Biochemist: What surface of the target does the binder cover?

Structural biologist: A long helical face of the DASH complex subunit DAD4 from Spathaspora, where hydrophobic side chains run between polar and charged ones. The 83-residue minibinder lays two helices along it. All structures and binding effects here are computed, not measured.

Biochemist: The target sequence is MDDPFEKEQNLLRARIISRMETLNESMATMNKNLQEINRKNLEIENVTRMWSNYMRYSDQFSKVNETPSGQTRAREQEEQ

The starting binder is MVKKLKELIKEKVKEFLEENRELVKDYIEKKAELMKLLGFSDEAIAKFKNKVLSESERLMSRVRNGGFDFVTEDLDELEELES

Here is the predicted structure of the unmutated complex.
Amino acid sequence: MDDPFEKEQNLLRARIISRMETLNESMATMNKNLQEINRKNLEIENVTRMWSNYMRYSDQFSKVNETPSGQTRAREQEEQ
Amino acid sequence: MVKKLKELIKEKVKEFLEENRELVKDYIEKKAELMKLLGFSDEAIAKFKNKVLSESERLMSRVRNGGFDFVTEDLDELEELES
Repeated sequence: MDDPFEKEQNLLRARIISRMETLNESMATMNKNLQEINRKNLEIENVTRMWSNYMRYSDQFSKVNETPSGQTRAREQEEQ
Repeated sequence: MVKKLKELIKEKVKEFLEENRELVKDYIEKKAELMKLLGFSDEAIAKFKNKVLSESERLMSRVRNGGFDFVTEDLDELEELES
């Protein structure tokens, strides 16, 4: 039966399914970005811990070398 | 049925976008703090923040404007045809 109303509804349902697929793909792309951000956050935590340990070690040596005149090396760590 | 589907999609997209905002905010804060410790300039830190925010907004815009809005419009139309 070629009901024009039923044809219109079926075309709309097909378009909705197609557009839901597009929405799902864009959400999947965003989910990959979120996973990468989570990985980077874990890496930042590790680097921050290593840097804090290094600074504690460096401060120990700086105190031995008379700190007031020895604070000229702060700019060498801009590489990250 | 259509109304329930529309509500479910709205909830899922809303939660997903909010999760993205929270993770991006946390990443920016943590990396900016690390950049300060490493001696990066305020200009370099601002450039980093803008790059991440711009990419995040691009992805959220694709979800919202490129998908969710179209699906919602079609579901509203279908709901009217069924009522």

Each mutant is compared with the baseline, the best design so far. What do Ile9Arg and Leu59Val do to the binder together?

Structural biologist: Predicted binding is reduced. Ile9 rests on target Met20, and Leu59 on target Met30 and Asn33. The mutant cannot be placed reliably, so its contacts are unknown. Either swap could spoil the packing, one by adding charge, the other by shortening a side chain.

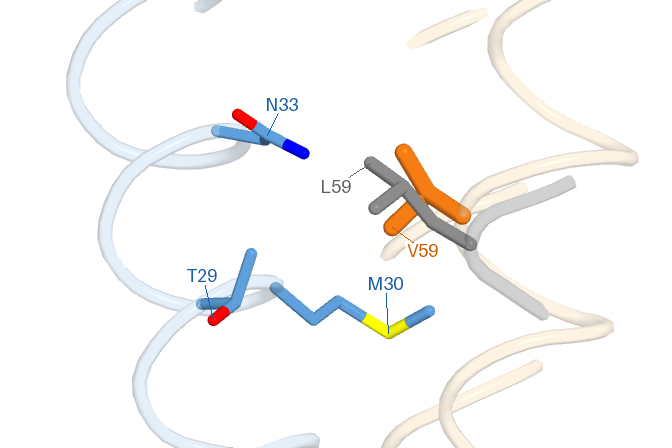
Leu59Val near target Thr29, Met30 and Asn33, with the old side chain gray, the new one orange and target residues blue. Throughout, dashed lines are the polar contacts of just the one model drawn; only those that persist from model to model count as bonds in the text.

Biochemist: What about Asp74Tyr with Glu82Ala?

Structural biologist: That pair is expected to hurt. Asp74 forms salt bridges with target Arg15 and Arg19, and Glu82 with target Arg13. No dependable pose emerges. Neither replacement can pair charges with an arginine, a plausible cause, though their shares cannot be separated.

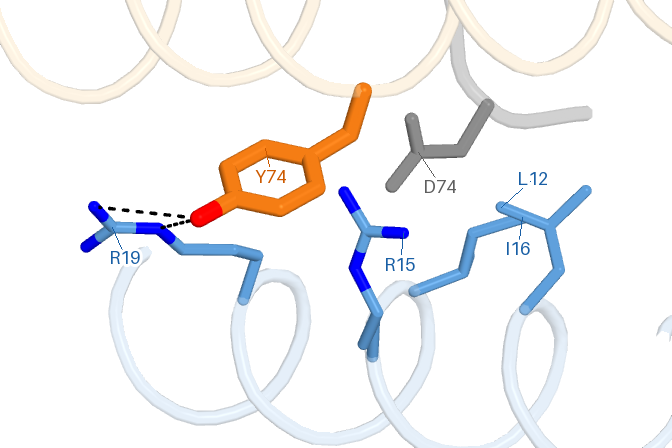
Asp74Tyr with target Leu12, Arg15, Ile16 and Arg19.

Biochemist: And Val63Ala alone?

Structural biologist: It reduces predicted binding. Val63 nestles against target Ser26 and Met27. The mutant's placement is uncertain, but alanine is probably too small to fill that space.

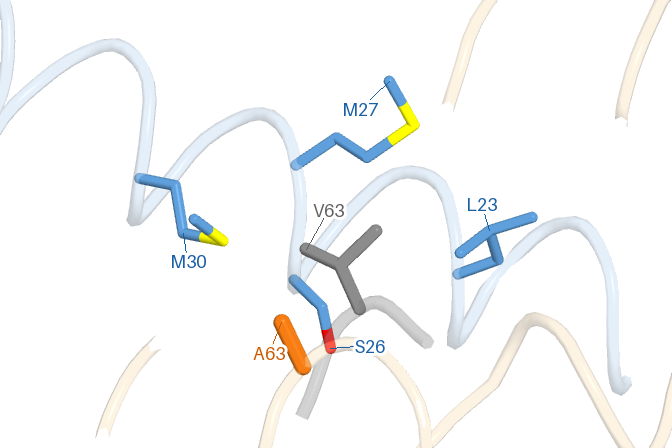
Val63Ala with target Leu23, Ser26, Met27 and Met30.

Biochemist: How does Leu34Val fare?

Structural biologist: Predicted binding falls. The binder's Leu34 meets target Val47, and with valine the model settles on no clear arrangement. Valine is still hydrophobic, but it has less reach and suits helices less well, either of which might matter.

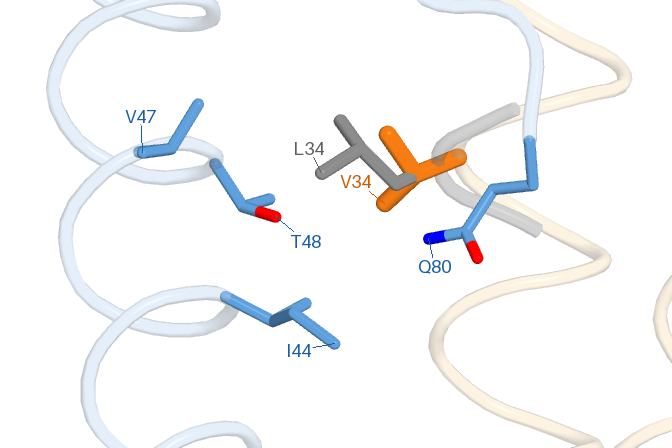
Leu34Val with target Ile44, Val47 and Thr48.

Biochemist: Suppose we combine Tyr27Arg and Leu37Met.

Structural biologist: The combination is expected to hurt. Tyr27 spreads across target Ile37, Lys40, Asn41 and Ile44, while Leu37 lies on target Trp51. Arginine would trade a flat ring for a positive charge near that lysine, but with two swaps and no trustworthy pose, this is conjecture.

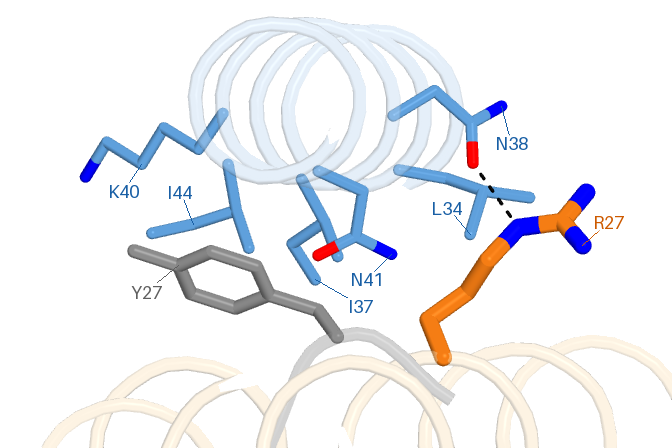
Tyr27Arg with target Ile37, Lys40, Asn41 and Ile44.

Biochemist: What happens with Leu37Lys and Leu75Gly?

Structural biologist: Predicted binding is reduced, and the complex is left unresolved. These leucines cover target Trp51 and Ile16, respectively. Lysine brings charge to a hydrophobic contact, while glycine removes a side chain and may loosen the helix. Either could be responsible.

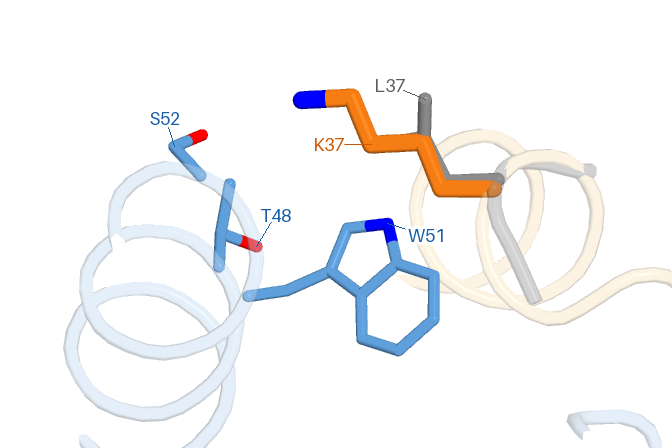
Leu37Lys, overlaid on the baseline pose, with target Thr48, Trp51 and Ser52.

Biochemist: And Leu23Ala with Asp26Glu?

Structural biologist: Predicted binding is improved, making this the new baseline. Binder Leu23 packs against target Leu34, and Asp26 hydrogen-bonds to target Asn41. Ala23 only grazes target Leu34 and its neighbors, and Glu26 just brushes Asn41. Binder Phe16 and Asn20 also lose their hold on target Leu34. These thinner contacts do not explain the gain.

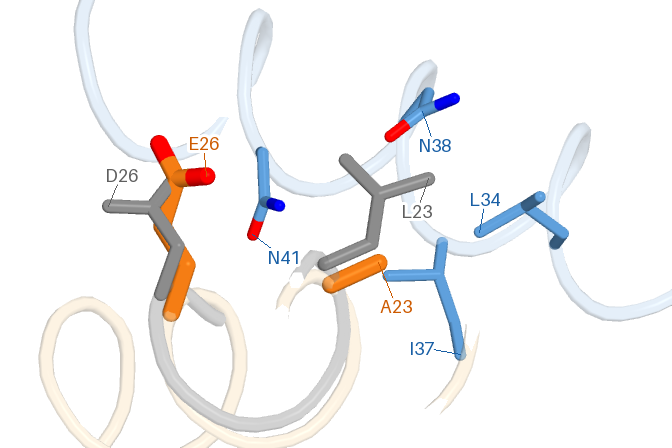
Leu23Ala and Asp26Glu with target Leu34, Ile37, Asn38 and Asn41.

Biochemist: What does Leu59Glu do on that background?

Structural biologist: It is expected to help, and it joins the baseline. Leucine simply leans on target Met30 and Asn33. Glutamate keeps the methionine contact and adds a hydrogen bond to Asn33. Its carbon stem and polar tip seem to match this mixed patch.

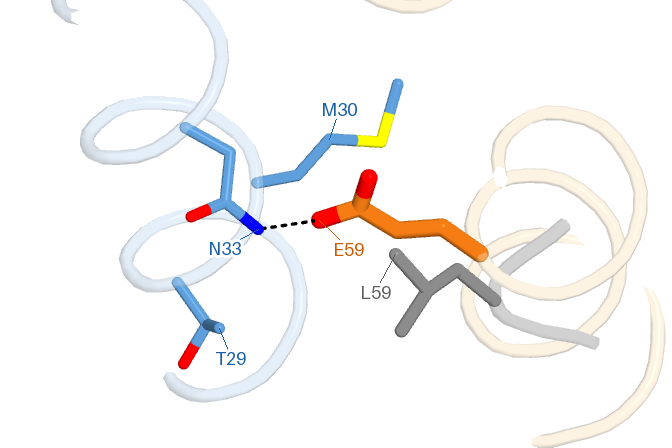
Leu59Glu with target Thr29, Met30 and Asn33.

Biochemist: How about Leu37Ile and Phe40Gln?

Structural biologist: Predicted binding is essentially unchanged, so neither is kept. Ile37 still packs against target Trp51, though Leu37's backbone hydrogen bond to it is gone. Binder position 40, in a loop, has no lasting target contact before or after. Preserving the hydrophobic contact may be enough.

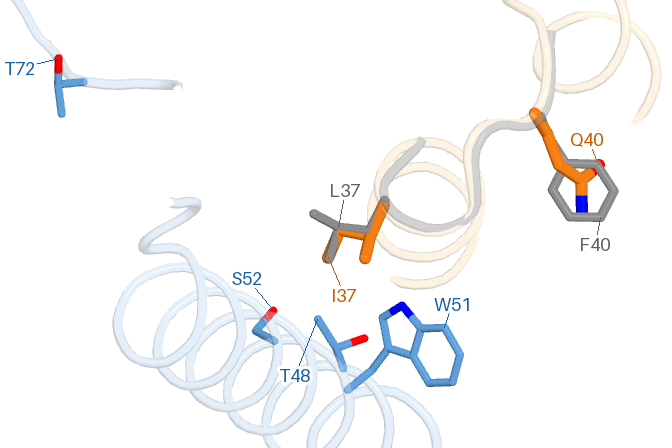
Leu37Ile and Phe40Gln with target Thr48, Trp51 and Ser52.

Biochemist: What is the effect of Tyr27Asn?

Structural biologist: A large drop in predicted binding. In the baseline, Tyr27 covers target Ile37, Lys40 and Ile44, with a backbone hydrogen bond to target Asn41. The mutant has no credible pose. Small, polar asparagine presumably cannot replace the ring's broad packing surface, which the earlier arginine also lacks.

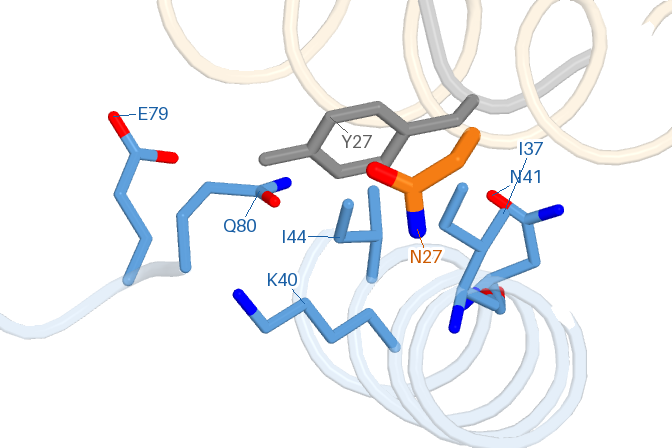
Tyr27Asn, overlaid on the baseline pose, with target Ile37, Lys40, Asn41 and Ile44.

Biochemist: And Glu77Met?

Structural biologist: Predicted binding stays about level, and the baseline stands. Glu77 touches target Leu12 and pairs with target Arg15, but also sits near the negative target Glu8. Methionine only skims Leu12 and Arg15. Losing an attraction and a repulsion may roughly cancel out.

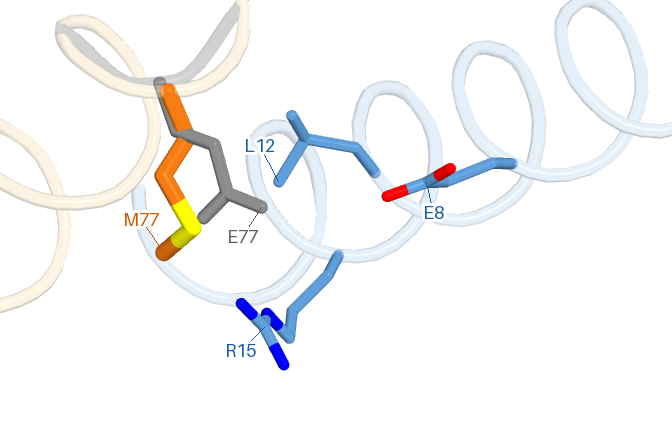
Glu77Met with target Glu8, Leu12 and Arg15.

Biochemist: Where do Leu37Glu and Val63Trp take us?

Structural biologist: To sharply reduced predicted binding, with no reliable placement. Glutamate would put charge where leucine meets target Trp51, and tryptophan may crowd valine's spot at target Ser26 and Met27. Given the alanine result, position 63 may need a medium size, although this pair cannot isolate that.

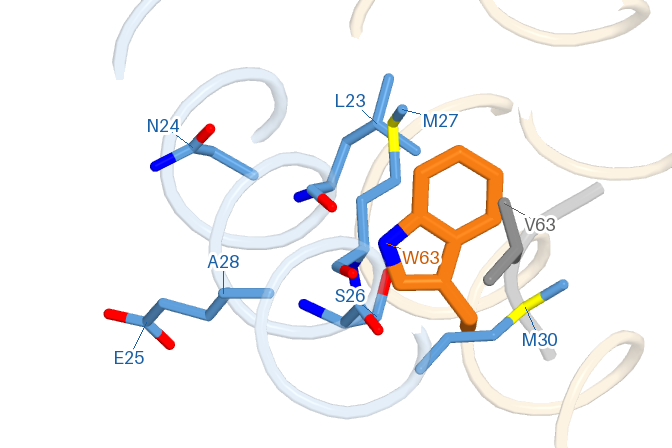
Val63Trp, overlaid on the baseline pose, with target Leu23, Ser26, Met27 and Met30.

Biochemist: What about Leu34Asp?

Structural biologist: It is expected to hurt badly. Binder Leu34 now sits among target Ile44, Val47 and Thr48. The mutant's pose is undetermined, but aspartate shares valine's short reach and would also press a charge into a largely hydrophobic patch.

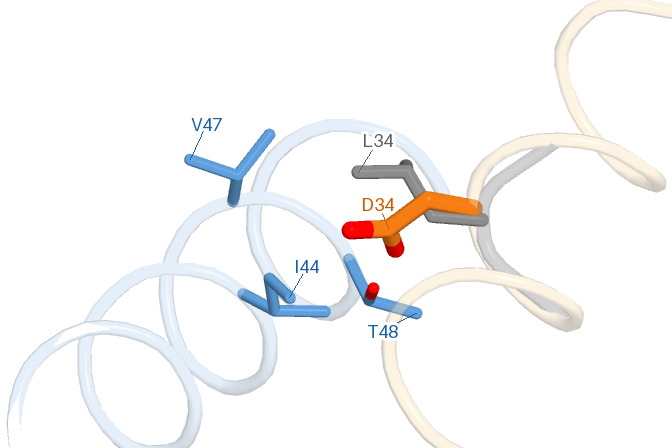
Leu34Asp, overlaid on the baseline pose, with target Ile44, Val47 and Thr48.

Biochemist: And Phe16Leu together with Glu82Leu?

Structural biologist: Predicted binding is greatly improved, and both enter the baseline. Leu16 keeps phenylalanine's contacts with target Met27 and Met30 but drops target Asn31. Leu82 gives up the salt bridge to target Arg13, only lightly touching it and target Gln9. Elsewhere, binder Val13, Asn20 and Val63 gain packing against target Leu23, Leu34 and Met30, respectively. The smaller side chain at 16 may let the helices settle closer, but neither swap can be credited alone.

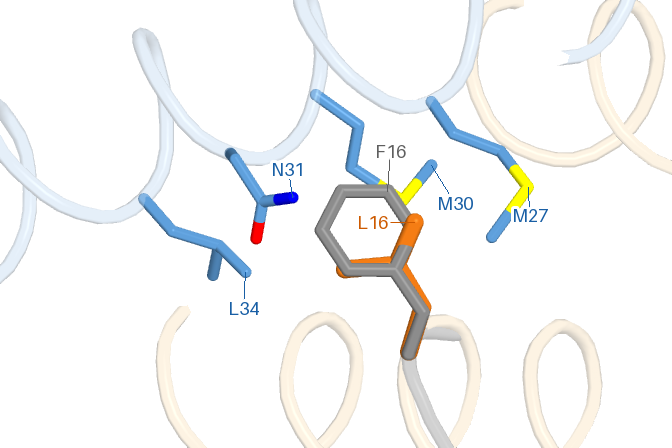
Phe16Leu with target Met27, Met30, Asn31 and Leu34.

Biochemist: What does Lys31Gly change?

Structural biologist: Predicted binding hardly moves, so the lysine stays. It lies against target Ile44, which glycine scarcely reaches. Binder Ala23 gains a backbone hydrogen bond to target Asn41, while binder Asn20 loses its packing on target Leu34. The lysine's contact appears dispensable.

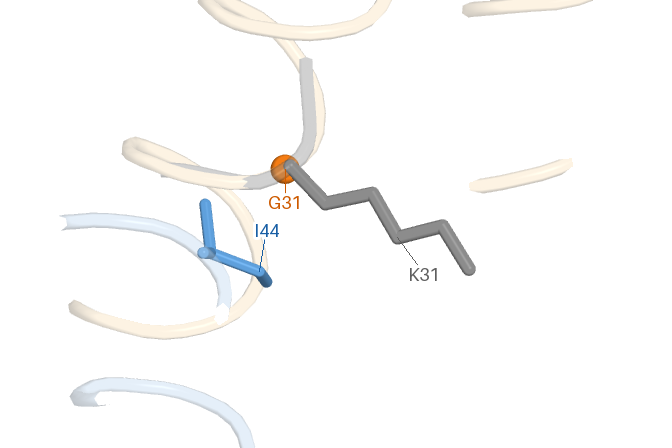
Lys31Gly with target Ile44.

Biochemist: And Glu33Lys with Val71Ile?

Structural biologist: Predicted binding is reduced. Glu33 makes a glancing contact with target Thr48, whereas Lys33 makes no persistent one. Ile71 meets target Arg19, Met20 and Leu23, just as valine does. Such similar contacts leave the loss unexplained.

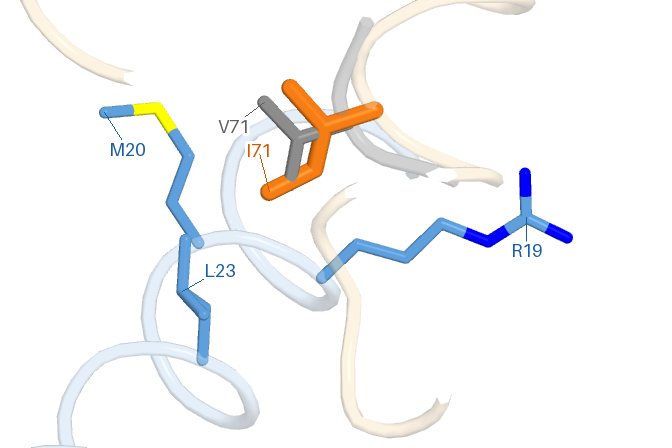
Val71Ile with target Arg19, Met20 and Leu23.

Biochemist: Which design comes out best overall?

Structural biologist: The one carrying Phe16Leu, Leu23Ala, Asp26Glu, Leu59Glu and Glu82Leu. Its predicted binding is far better than the starting binder's, and its interface is modelled with confidence.

Its sequence is MVKKLKELIKEKVKELLEENREAVKEYIEKKAELMKLLGFSDEAIAKFKNKVLSESEREMSRVRNGGFDFVTEDLDELEELLS

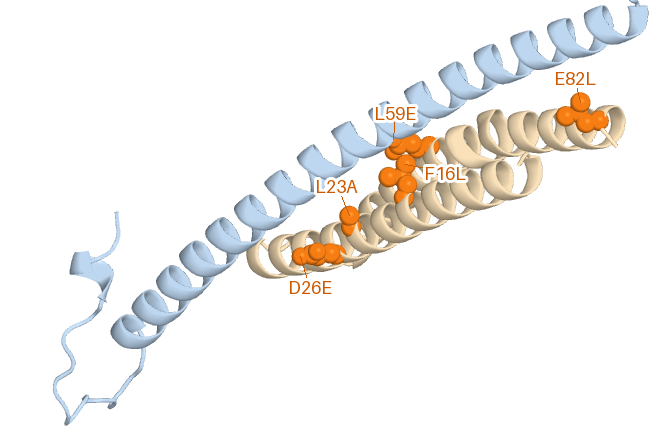
The whole final complex, with the target pale blue, the binder pale orange and side chains that differ from the start as orange spheres.

Biochemist: So what does this target want from a binder?

Structural biologist: The predictions favor hydrophobic coverage along the helix, with polar partners at selected spots. Single swaps argue most clearly for an aromatic ring at binder position 27 over target Ile37, Lys40 and Ile44, leucine at 34 against target Val47, valine at 63 by target Ser26, and glutamate at 59 to hydrogen-bond with target Asn33.

Paired swaps suggest, less firmly, leucine at 16 against target Met27 and Met30, leucine or isoleucine at 37 on target Trp51, leucine at 75 on target Ile16, and aspartate at 74 between target Arg15 and Arg19. Binder positions 31 and 77 look tolerant, and the best design does without the salt bridge at 82. The predictions count against shrinking the side chains at 27, 34 or 63, putting charge at 34 and, more tentatively, adding charge at 37 or a bulky ring at 63.